Antibody Fv recognition of an ArnR1-like protein

The target was an ArnR1-like winged helix-turn-helix domain-containing protein from Aeropyrum.

Target sequence: MARELENCMHVLRVVSILDGERMETIVNAAPAFGIGRGDINDCLGLLAASGLIRLCKGRVRITWSGREKLQRLLEGKLAPKGNSSRSST

Starting Fv, numbered sequentially along each chain: VH: QVQLVQSGAEVKKPGASVKVSCKASGYDLNYAVIHWVRQAPGQGLEWIGKIVWLIGITHFNQKFEDRATLTVDRSTSTVYMELSSLRSEDTAVYYCAKQGVFGLKYWGQGTTVTVSS VL: DIQMTQSPSSLSASVGDRVTITCRTSGNIEGQLAWYQQKPGKAPKLLIYNADSLEDAVPSRFSGSGSGTDYTLTISSLQPEDFATYYCQHYYSIRWTFGGGTKVEIK

Co-folded model of the target and the binder:
Amino acid sequence: MARELENCMHVLRVVSILDGERMETIVNAAPAFGIGRGDINDCLGLLAASGLIRLCKGRVRITWSGREKLQRLLEGKLAPKGNSSRSST
Amino acid sequence: QVQLVQSGAEVKKPGASVKVSCKASGYDLNYAVIHWVRQAPGQGLEWIGKIVWLIGITHFNQKFEDRATLTVDRSTSTVYMELSSLRSEDTAVYYCAKQGVFGLKYWGQGTTVTVSS
Amino acid sequence: DIQMTQSPSSLSASVGDRVTITCRTSGNIEGQLAWYQQKPGKAPKLLIYNADSLEDAVPSRFSGSGSGTDYTLTISSLQPEDFATYYCQHYYSIRWTFGGGTKVEIK
């Protein structure tokens, strides 16, 4: 469960750097990024259903929501934790 | 912390080639995408193309497809941009930049290339 | 390829003025737009991402808005350090494009 979610978030990052490539290109590149071929197809399906990516004419694109999700995941790894305040509306 | 340090200024004659280097440091380089952007004197920014660090896939602005080459030497953490068949209108500052989640977050200092007879 | 048209190409303004710059695109880019600031002799600096989100350490007087094909950068109260050239740029498709730029000059 948690491992499957972590895999799909890793796939989201890979989609972001291969944004606009054909699905076949992304699937073939997955082993270089440490992603199993079985996992990549399941994750692409989940990400598309979640609105974080979409297919357009055989190409895979990250959505606005996908970029926001990815940014928050990367900030969670690098941002200070604890009582830091943030400016927000 | 991502840093991009570019090679020094170049002066070339028309018809020659130029090869500009961009040395990258920081973590997550296996997920890096390096873009090249140029700016002629008094002009705006012009996107040249990009290379995916780990797997070497490239895409170019159609204007440059037949003259531009991007390569990665992972052993020296360096991207190279080569532009062939130089013309005077290729005189510009050439920037490398690392893609963030949104657009181009990290920029090199720029390399001035002057093409004159 | 998606074309980007910035307007105006230049403007003169005084400290304290509200400044508005527009960027129009030839196709829907679904909010995947960045704004950059560039000062003479320097590399561009990312200000706004995803059309309306401020990059870290960017003053709150900067704001972005828009959707589809129409986008706007606003500086609510211009400061001396804001005199620069501003560029929009999309990262929606595999090939990226910058707008032509807007030079903001002191009156």

None of these binders was made or assayed, and every structure and binding effect described is a computed prediction.

1. The first variant combined heavy-chain I55M + light-chain N50F. In the starting design, the initial baseline, Ile55 of CDR-H2 lay against target Leu18 and Phe33. Asn50 of CDR-L2 rested on target Trp64, made a backbone hydrogen bond to it, and also hydrogen-bonded to target Glu68. The variant ranked worse and was set aside. The Fv adopted a different pose, with Met55 against target Leu46 and Phe50 only grazing target Cys56, Lys57 and Gly58. Either the loss of a compact, branched side chain or the loss of a polar partner for Glu68 could have undermined the original arrangement.

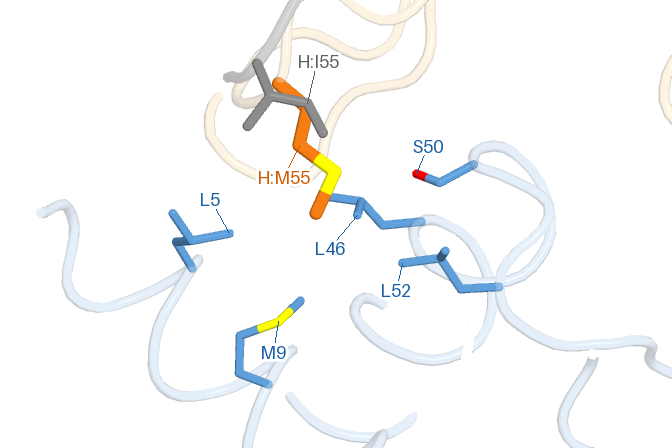
Heavy-chain I55M near target Met9, Leu46 and Leu52, with the old binder laid onto the new pose, the old side chain gray, the new one orange and target residues blue. Here and below, any dashes link polar atoms that lie close in one sampled model; the text follows the consensus of the predictions, so the two can differ.

2. Heavy-chain F102L replaced a CDR-H3 ring that leaned on Arg67 and Gln71 in a target helix. This edit was expected to reduce affinity, so the baseline kept its phenylalanine. Leucine reached the same two residues, which suggested that the difference lay in the quality of the fit. A flat aromatic face may cover the long side chains of arginine and glutamine better than a smaller aliphatic group.

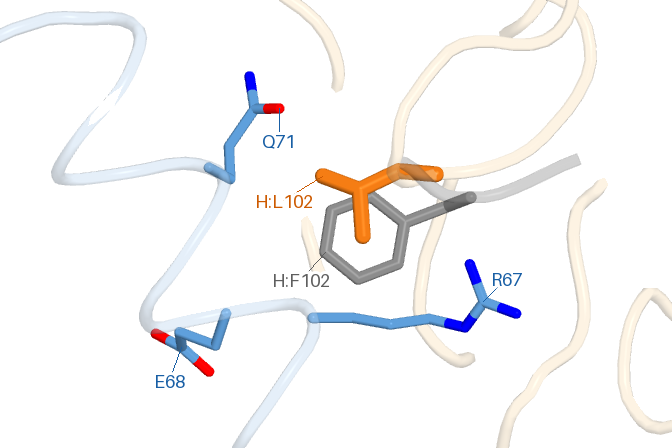
Heavy-chain F102L with target Arg67, Glu68 and Gln71.

3. Heavy-chain I57L + light-chain I94T altered two residues near one target loop. Ile57 of CDR-H2 had only brushed target Glu21 and Thr25, while Ile94 of CDR-L3 sat against Glu21. The variant ranked about level with the baseline and was not adopted. Leu57 now met Glu21, Thr94 lay against target Gly20, and heavy-chain Ile55 lost its contact with target Phe33. The gains and losses may have offset one another.

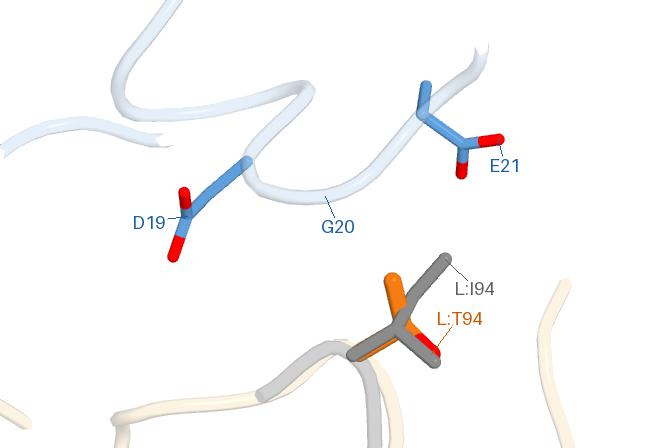
Light-chain I94T beside target Asp19, Gly20 and Glu21.

4. Light-chain Y92Q removed a CDR-L3 tyrosine that both rested on and hydrogen-bonded to Arg61, in a target strand. It came out behind in the prediction and was dropped. Gln92 made a backbone hydrogen bond to Arg61 but no longer packed against it. Light-chain Gln32 also lost its hydrogen bond to the backbone of target Ile62 and its packing against target Arg67. A polar link was apparently a poor substitute for the ring, which may also have helped to position Gln32.

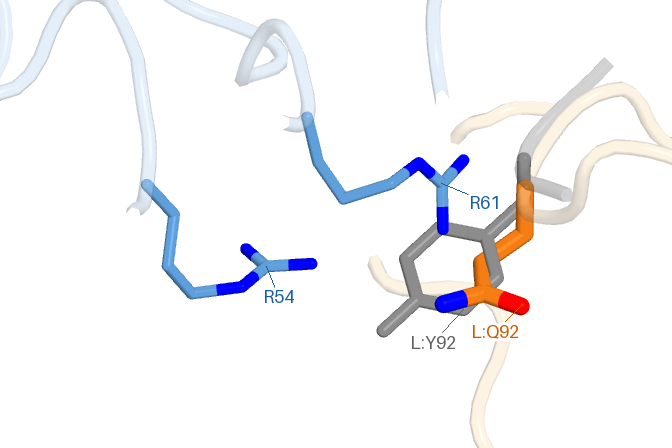
Light-chain Y92Q with target Arg54 and Arg61.

5. The next variant carried heavy-chain Y31Q + V101W. Tyr31 of CDR-H1 had hydrogen-bonded to target His10 and lain against His10, Arg13 and Phe33. Val101 of CDR-H3 had fitted against target Arg67, Leu70 and Gln71, with a backbone hydrogen bond to Arg67. The result was expected to be a weaker binder, and the baseline stood. Gln31 hydrogen-bonded to Arg13 and touched both it and target Ile17. Trp101 kept the backbone bond and spread across target Arg13, Leu70, Gln71 and Leu74. However, heavy-chain Asp28 lost its salt bridge to Arg13, and light-chain Gln32 lost its hydrogen bonds to target Ile62 and Arg67. The bulky indole may have displaced its surroundings, although its effect could not be separated from that of the glutamine.

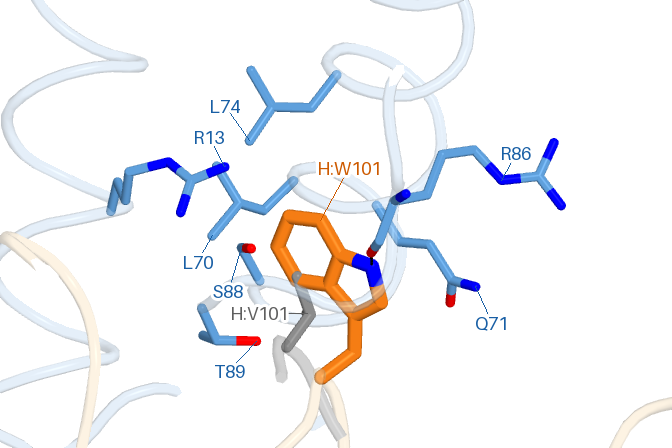
Heavy-chain V101W among target Arg13, Leu70, Gln71 and Leu74.

6. Heavy-chain I55D put a carboxylate where isoleucine had contacted target Leu18 and Phe33. It was expected to reduce affinity greatly and was rejected. No reliable pose emerged, so new contacts could not be assigned. The likely difficulty was desolvation: aspartate would have to shed its water against two hydrophobic side chains that offered no compensating charge or hydrogen bond.

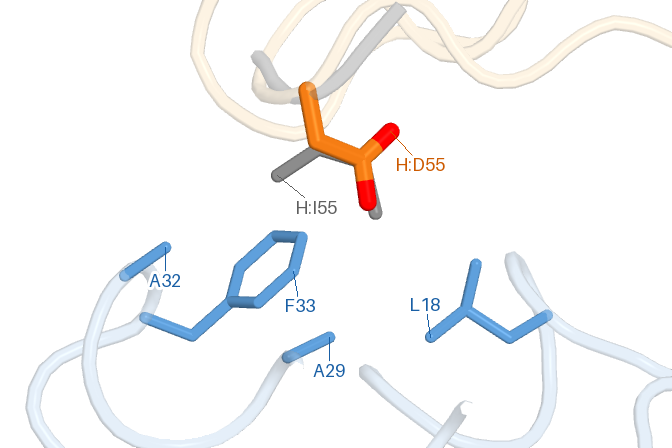
Heavy-chain I55D laid onto the baseline pose, near target Leu18, Ala29, Ala32 and Phe33.

7. Light-chain S93I enlarged a CDR-L3 residue that had no consistent contact with the target. Predicted affinity was essentially unchanged, and serine was retained. Ile93 only skimmed target Arg61, while heavy-chain Phe102 gained a contact with target Glu68. The added hydrophobic surface probably remained too exposed to contribute much.

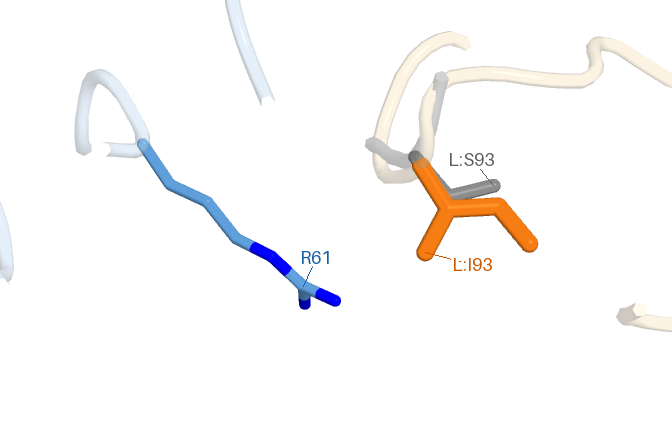
Light-chain S93I beside target Arg61.

8. Heavy-chain K50F + I57E changed two CDR-H2 residues with only marginal contacts, Lys50 to target Asp19 and Ile57 to target Glu21 and Thr25. The pair ranked far worse and was discarded. The complex could not be modelled with confidence, but electrostatics offered a plausible explanation. Together the edits removed a positive charge and added a negative one beside an acidic loop. A rigid ring at position 50 might also have crowded neighbouring antibody residues.

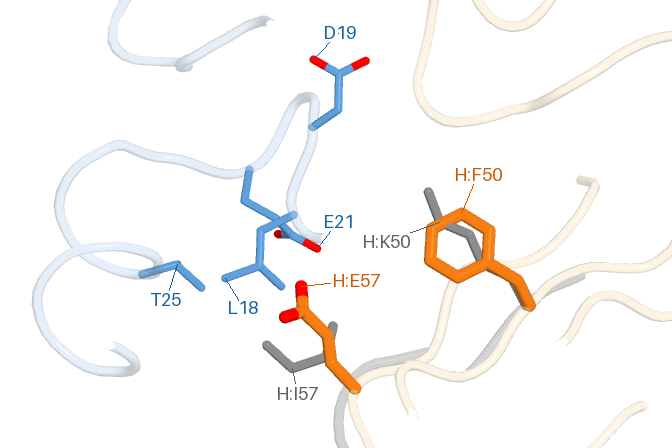
Heavy-chain K50F + I57E laid onto the baseline pose, with target Leu18, Asp19, Glu21 and Thr25.

9. Both edits of light-chain Y91N + I94E fell in CDR-L3. Tyr91 had lain against target Arg67 and made a backbone hydrogen bond to it, and Ile94 had touched target Glu21. This variant came out far behind in the prediction, leaving the baseline in place. It gave no dependable binding geometry. Loss of the ring beside Arg67, repulsion between Glu94 and the acidic loop, or both could have been responsible.

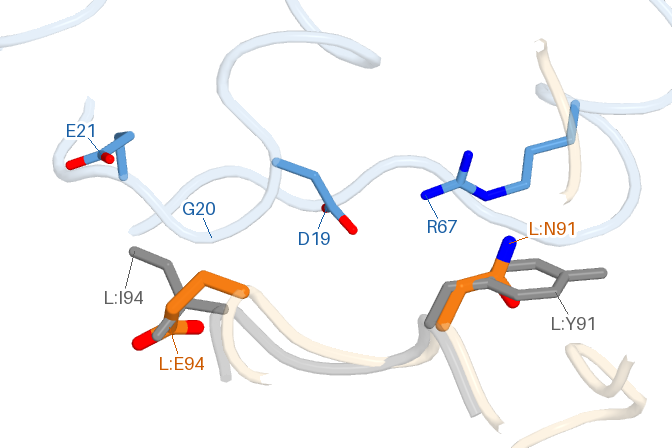
Light-chain Y91N + I94E with target Asp19, Gly20, Glu21 and Arg67.

10. Heavy-chain Y31P + V101T replaced the tyrosine that met target His10, Arg13 and Phe33 and the valine that met target Arg67, Leu70 and Gln71. A much weaker binder was expected, and neither edit was kept. The placement of the Fv was too uncertain for contacts to be read. Proline could have distorted CDR-H1, while threonine, though shaped like valine, would have brought a hydroxyl toward the nonpolar Leu70.

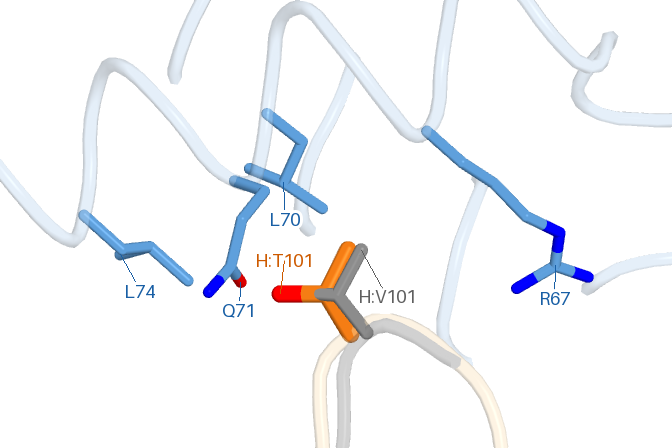
Heavy-chain V101T laid onto the baseline pose, near target Arg67, Leu70, Gln71 and Leu74.

11. Light-chain Y91S changed only the tyrosine that packed against target Arg67 and bonded to it through the backbone. The edit ranked worse and was not carried forward. Ser91 and its neighbour Tyr92 now made backbone hydrogen bonds to target Arg61, while light-chain Gln32 lost its bond to target Ile62 and both its bond and its packing with Arg67. As in variant 4, removing a CDR-L3 ring disturbed Gln32, suggesting that these residues worked as a unit.

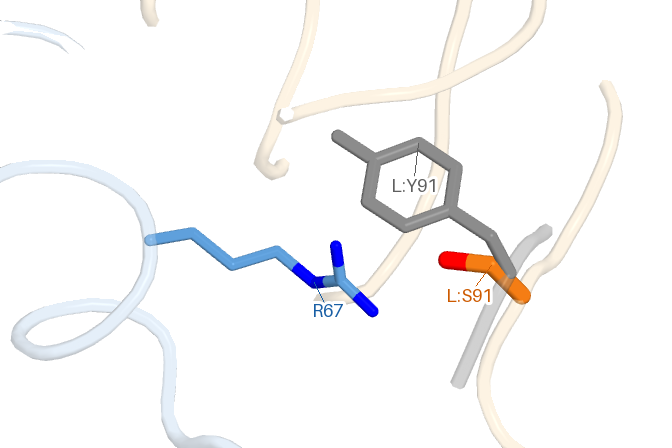
Light-chain Y91S with target Arg67.

12. Heavy-chain D28Y replaced a CDR-H1 aspartate that touched target Arg13 and formed a salt bridge with it. The prediction put the variant roughly even with the baseline, which was retained. Tyr28 found no lasting contact with the target. The salt bridge therefore seemed to contribute little, as is common for ion pairs that compete with water at the edge of an interface.

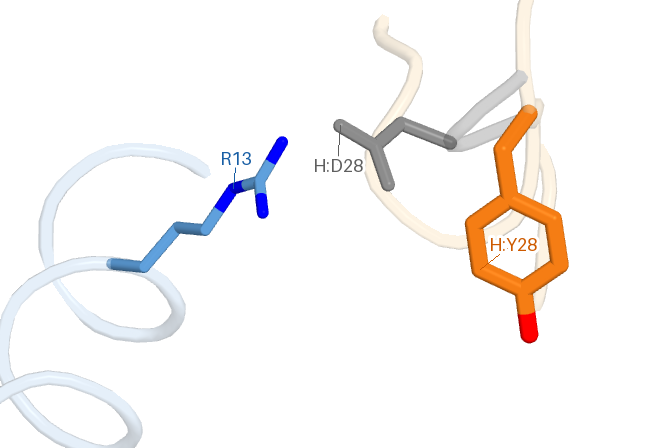
Heavy-chain D28Y with target Arg13.

13. Heavy-chain Y31I + V101I substituted isoleucine for both the tyrosine at target His10, Arg13 and Phe33 and the valine at target Arg67, Leu70 and Gln71. Together the edits were expected to enhance affinity, and the variant became the baseline. Ile31 settled against target Arg13 and Ile17, while Ile101 preserved the contacts of valine, including the backbone hydrogen bond. Heavy-chain Gln99 gained a hydrogen bond to the backbone of target Ser16, and the salt bridge from heavy-chain Asp28 disappeared. A smaller residue at 31 and a slightly larger one at 101 may have seated the heavy chain more snugly, but this variant alone could not divide the credit.

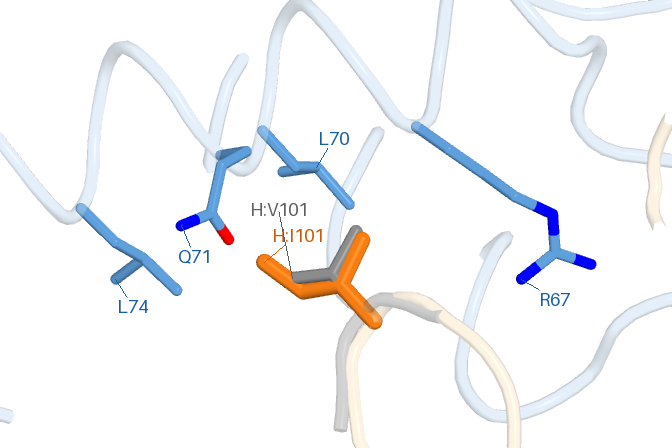
Heavy-chain V101I among target Arg67, Leu70, Gln71 and Leu74.

14. Light-chain Y92F removed the hydroxyl from the tyrosine that rested on and hydrogen-bonded to target Arg61. The variant came out ahead in the prediction and was adopted as the baseline. Phe92 still lay against Arg61, now without the hydrogen bond. Taken with Y92Q, this pointed to the ring as the useful part of tyrosine. The hydroxyl may have cost more to desolvate than its bond returned.

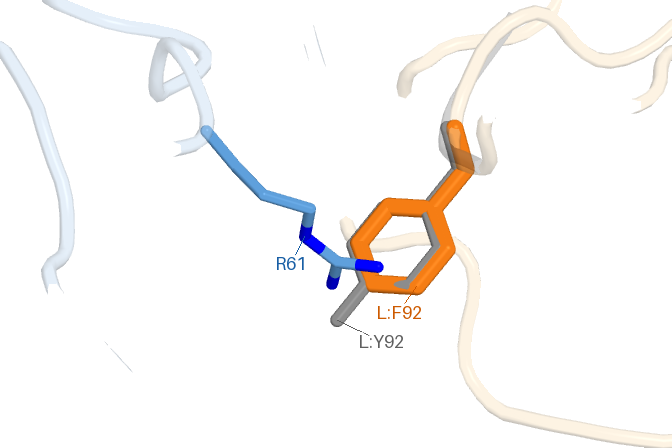
Light-chain Y92F beside target Arg61.

15. Heavy-chain I31Y restored the original tyrosine in place of the isoleucine touching target Arg13 and Ile17, with heavy-chain Ile101 and light-chain Phe92 still present. It ranked far worse, so Ile31 stayed. Tyr31 regained its hydrogen bond to target His10 and contacted His10, Arg13, Ile17 and Phe33, a broader footprint that did not explain the outcome. Strain from accommodating the larger ring was one possibility. The reversion did isolate position 31, showing that the prediction strongly preferred isoleucine in this background.

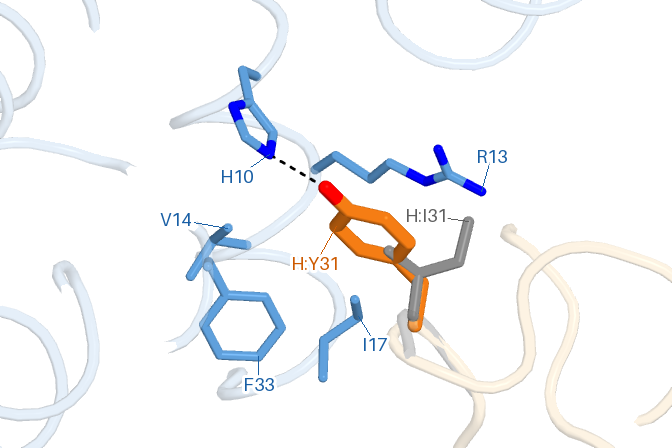
Heavy-chain I31Y with target His10, Arg13, Val14, Ile17 and Phe33.

16. Light-chain D52Y introduced a ring at a CDR-L2 position that had made no persistent contact with the target. Affinity was expected to remain about the same, and the edit was not kept. Tyr52 reached target Trp64, but this peripheral contact was perhaps too shallow to matter.

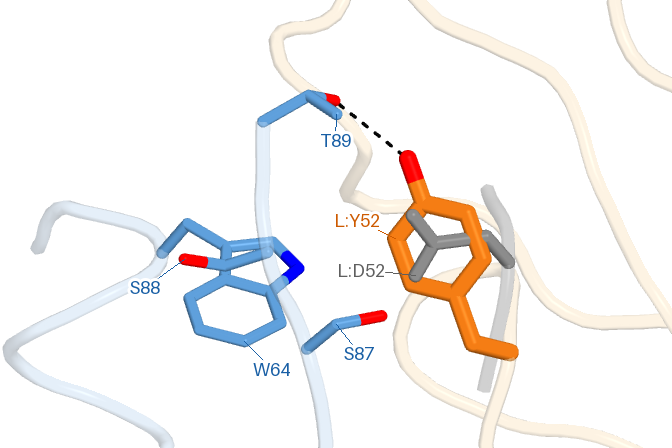
Light-chain D52Y near target Trp64, Ser87, Ser88 and Thr89.

The best design overall was variant 14, carrying heavy-chain Y31I + V101I and light-chain Y92F. It was expected to be a much stronger binder than the starting Fv, and its interface was modelled with confidence.

Final sequence: VH: QVQLVQSGAEVKKPGASVKVSCKASGYDLNIAVIHWVRQAPGQGLEWIGKIVWLIGITHFNQKFEDRATLTVDRSTSTVYMELSSLRSEDTAVYYCAKQGIFGLKYWGQGTTVTVSS VL: DIQMTQSPSSLSASVGDRVTITCRTSGNIEGQLAWYQQKPGKAPKLLIYNADSLEDAVPSRFSGSGSGTDYTLTISSLQPEDFATYYCQHYFSIRWTFGGGTKVEIK

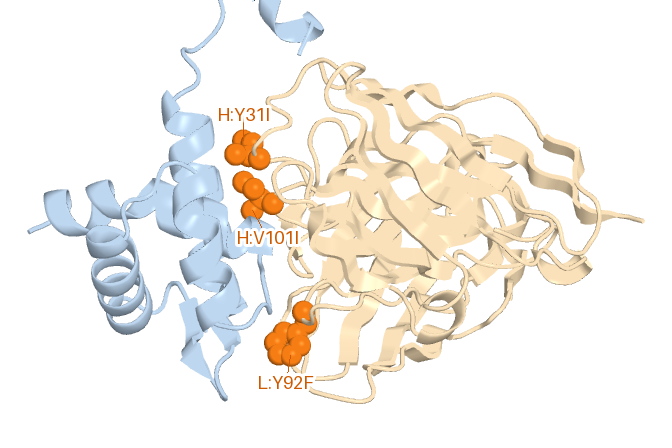
The whole final complex, with the target pale blue, the binder pale orange and the side chains that differ from the start as orange spheres.

The predictions favored aliphatic heavy-chain side chains over the helical patch formed by target Ile17, Leu18, Ala32 and Phe33. Heavy-chain Ile31, Val33, Val52, Leu54 and Ile55 covered it, with single edits supporting the choices at 31 and 55. Along the target helix bearing Arg67, Leu70, Gln71 and Leu74, the preferred design had an aromatic ring at heavy-chain 102 and a medium-sized, branched hydrophobic residue at 101, although the latter was never varied alone.

In the light chain, the predictions favored rings against the target's arginines: Tyr91 at Arg67 and Phe92, without a hydroxyl, at Arg61. Polar contacts completed the modelled interface, linking light-chain Gln32 to target Ile62 and Arg67, light-chain Glu30 to target Arg54, light-chain Asn50 to target Glu68, heavy-chain His59 to target Glu21, and heavy-chain Gln99 to target Ser16.

The predictions argued against a carboxylate at heavy-chain 55 and against smaller polar residues at light-chain 91 or 92. With less certainty, because the edits came in pairs, they also disfavored added negative charge near target Asp19 and Glu21, proline at heavy-chain 31, and tryptophan or threonine at heavy-chain 101. Added contacts at the rim earned little, and well-fitted nonpolar side chains appeared to count for more than extra hydrogen bonds.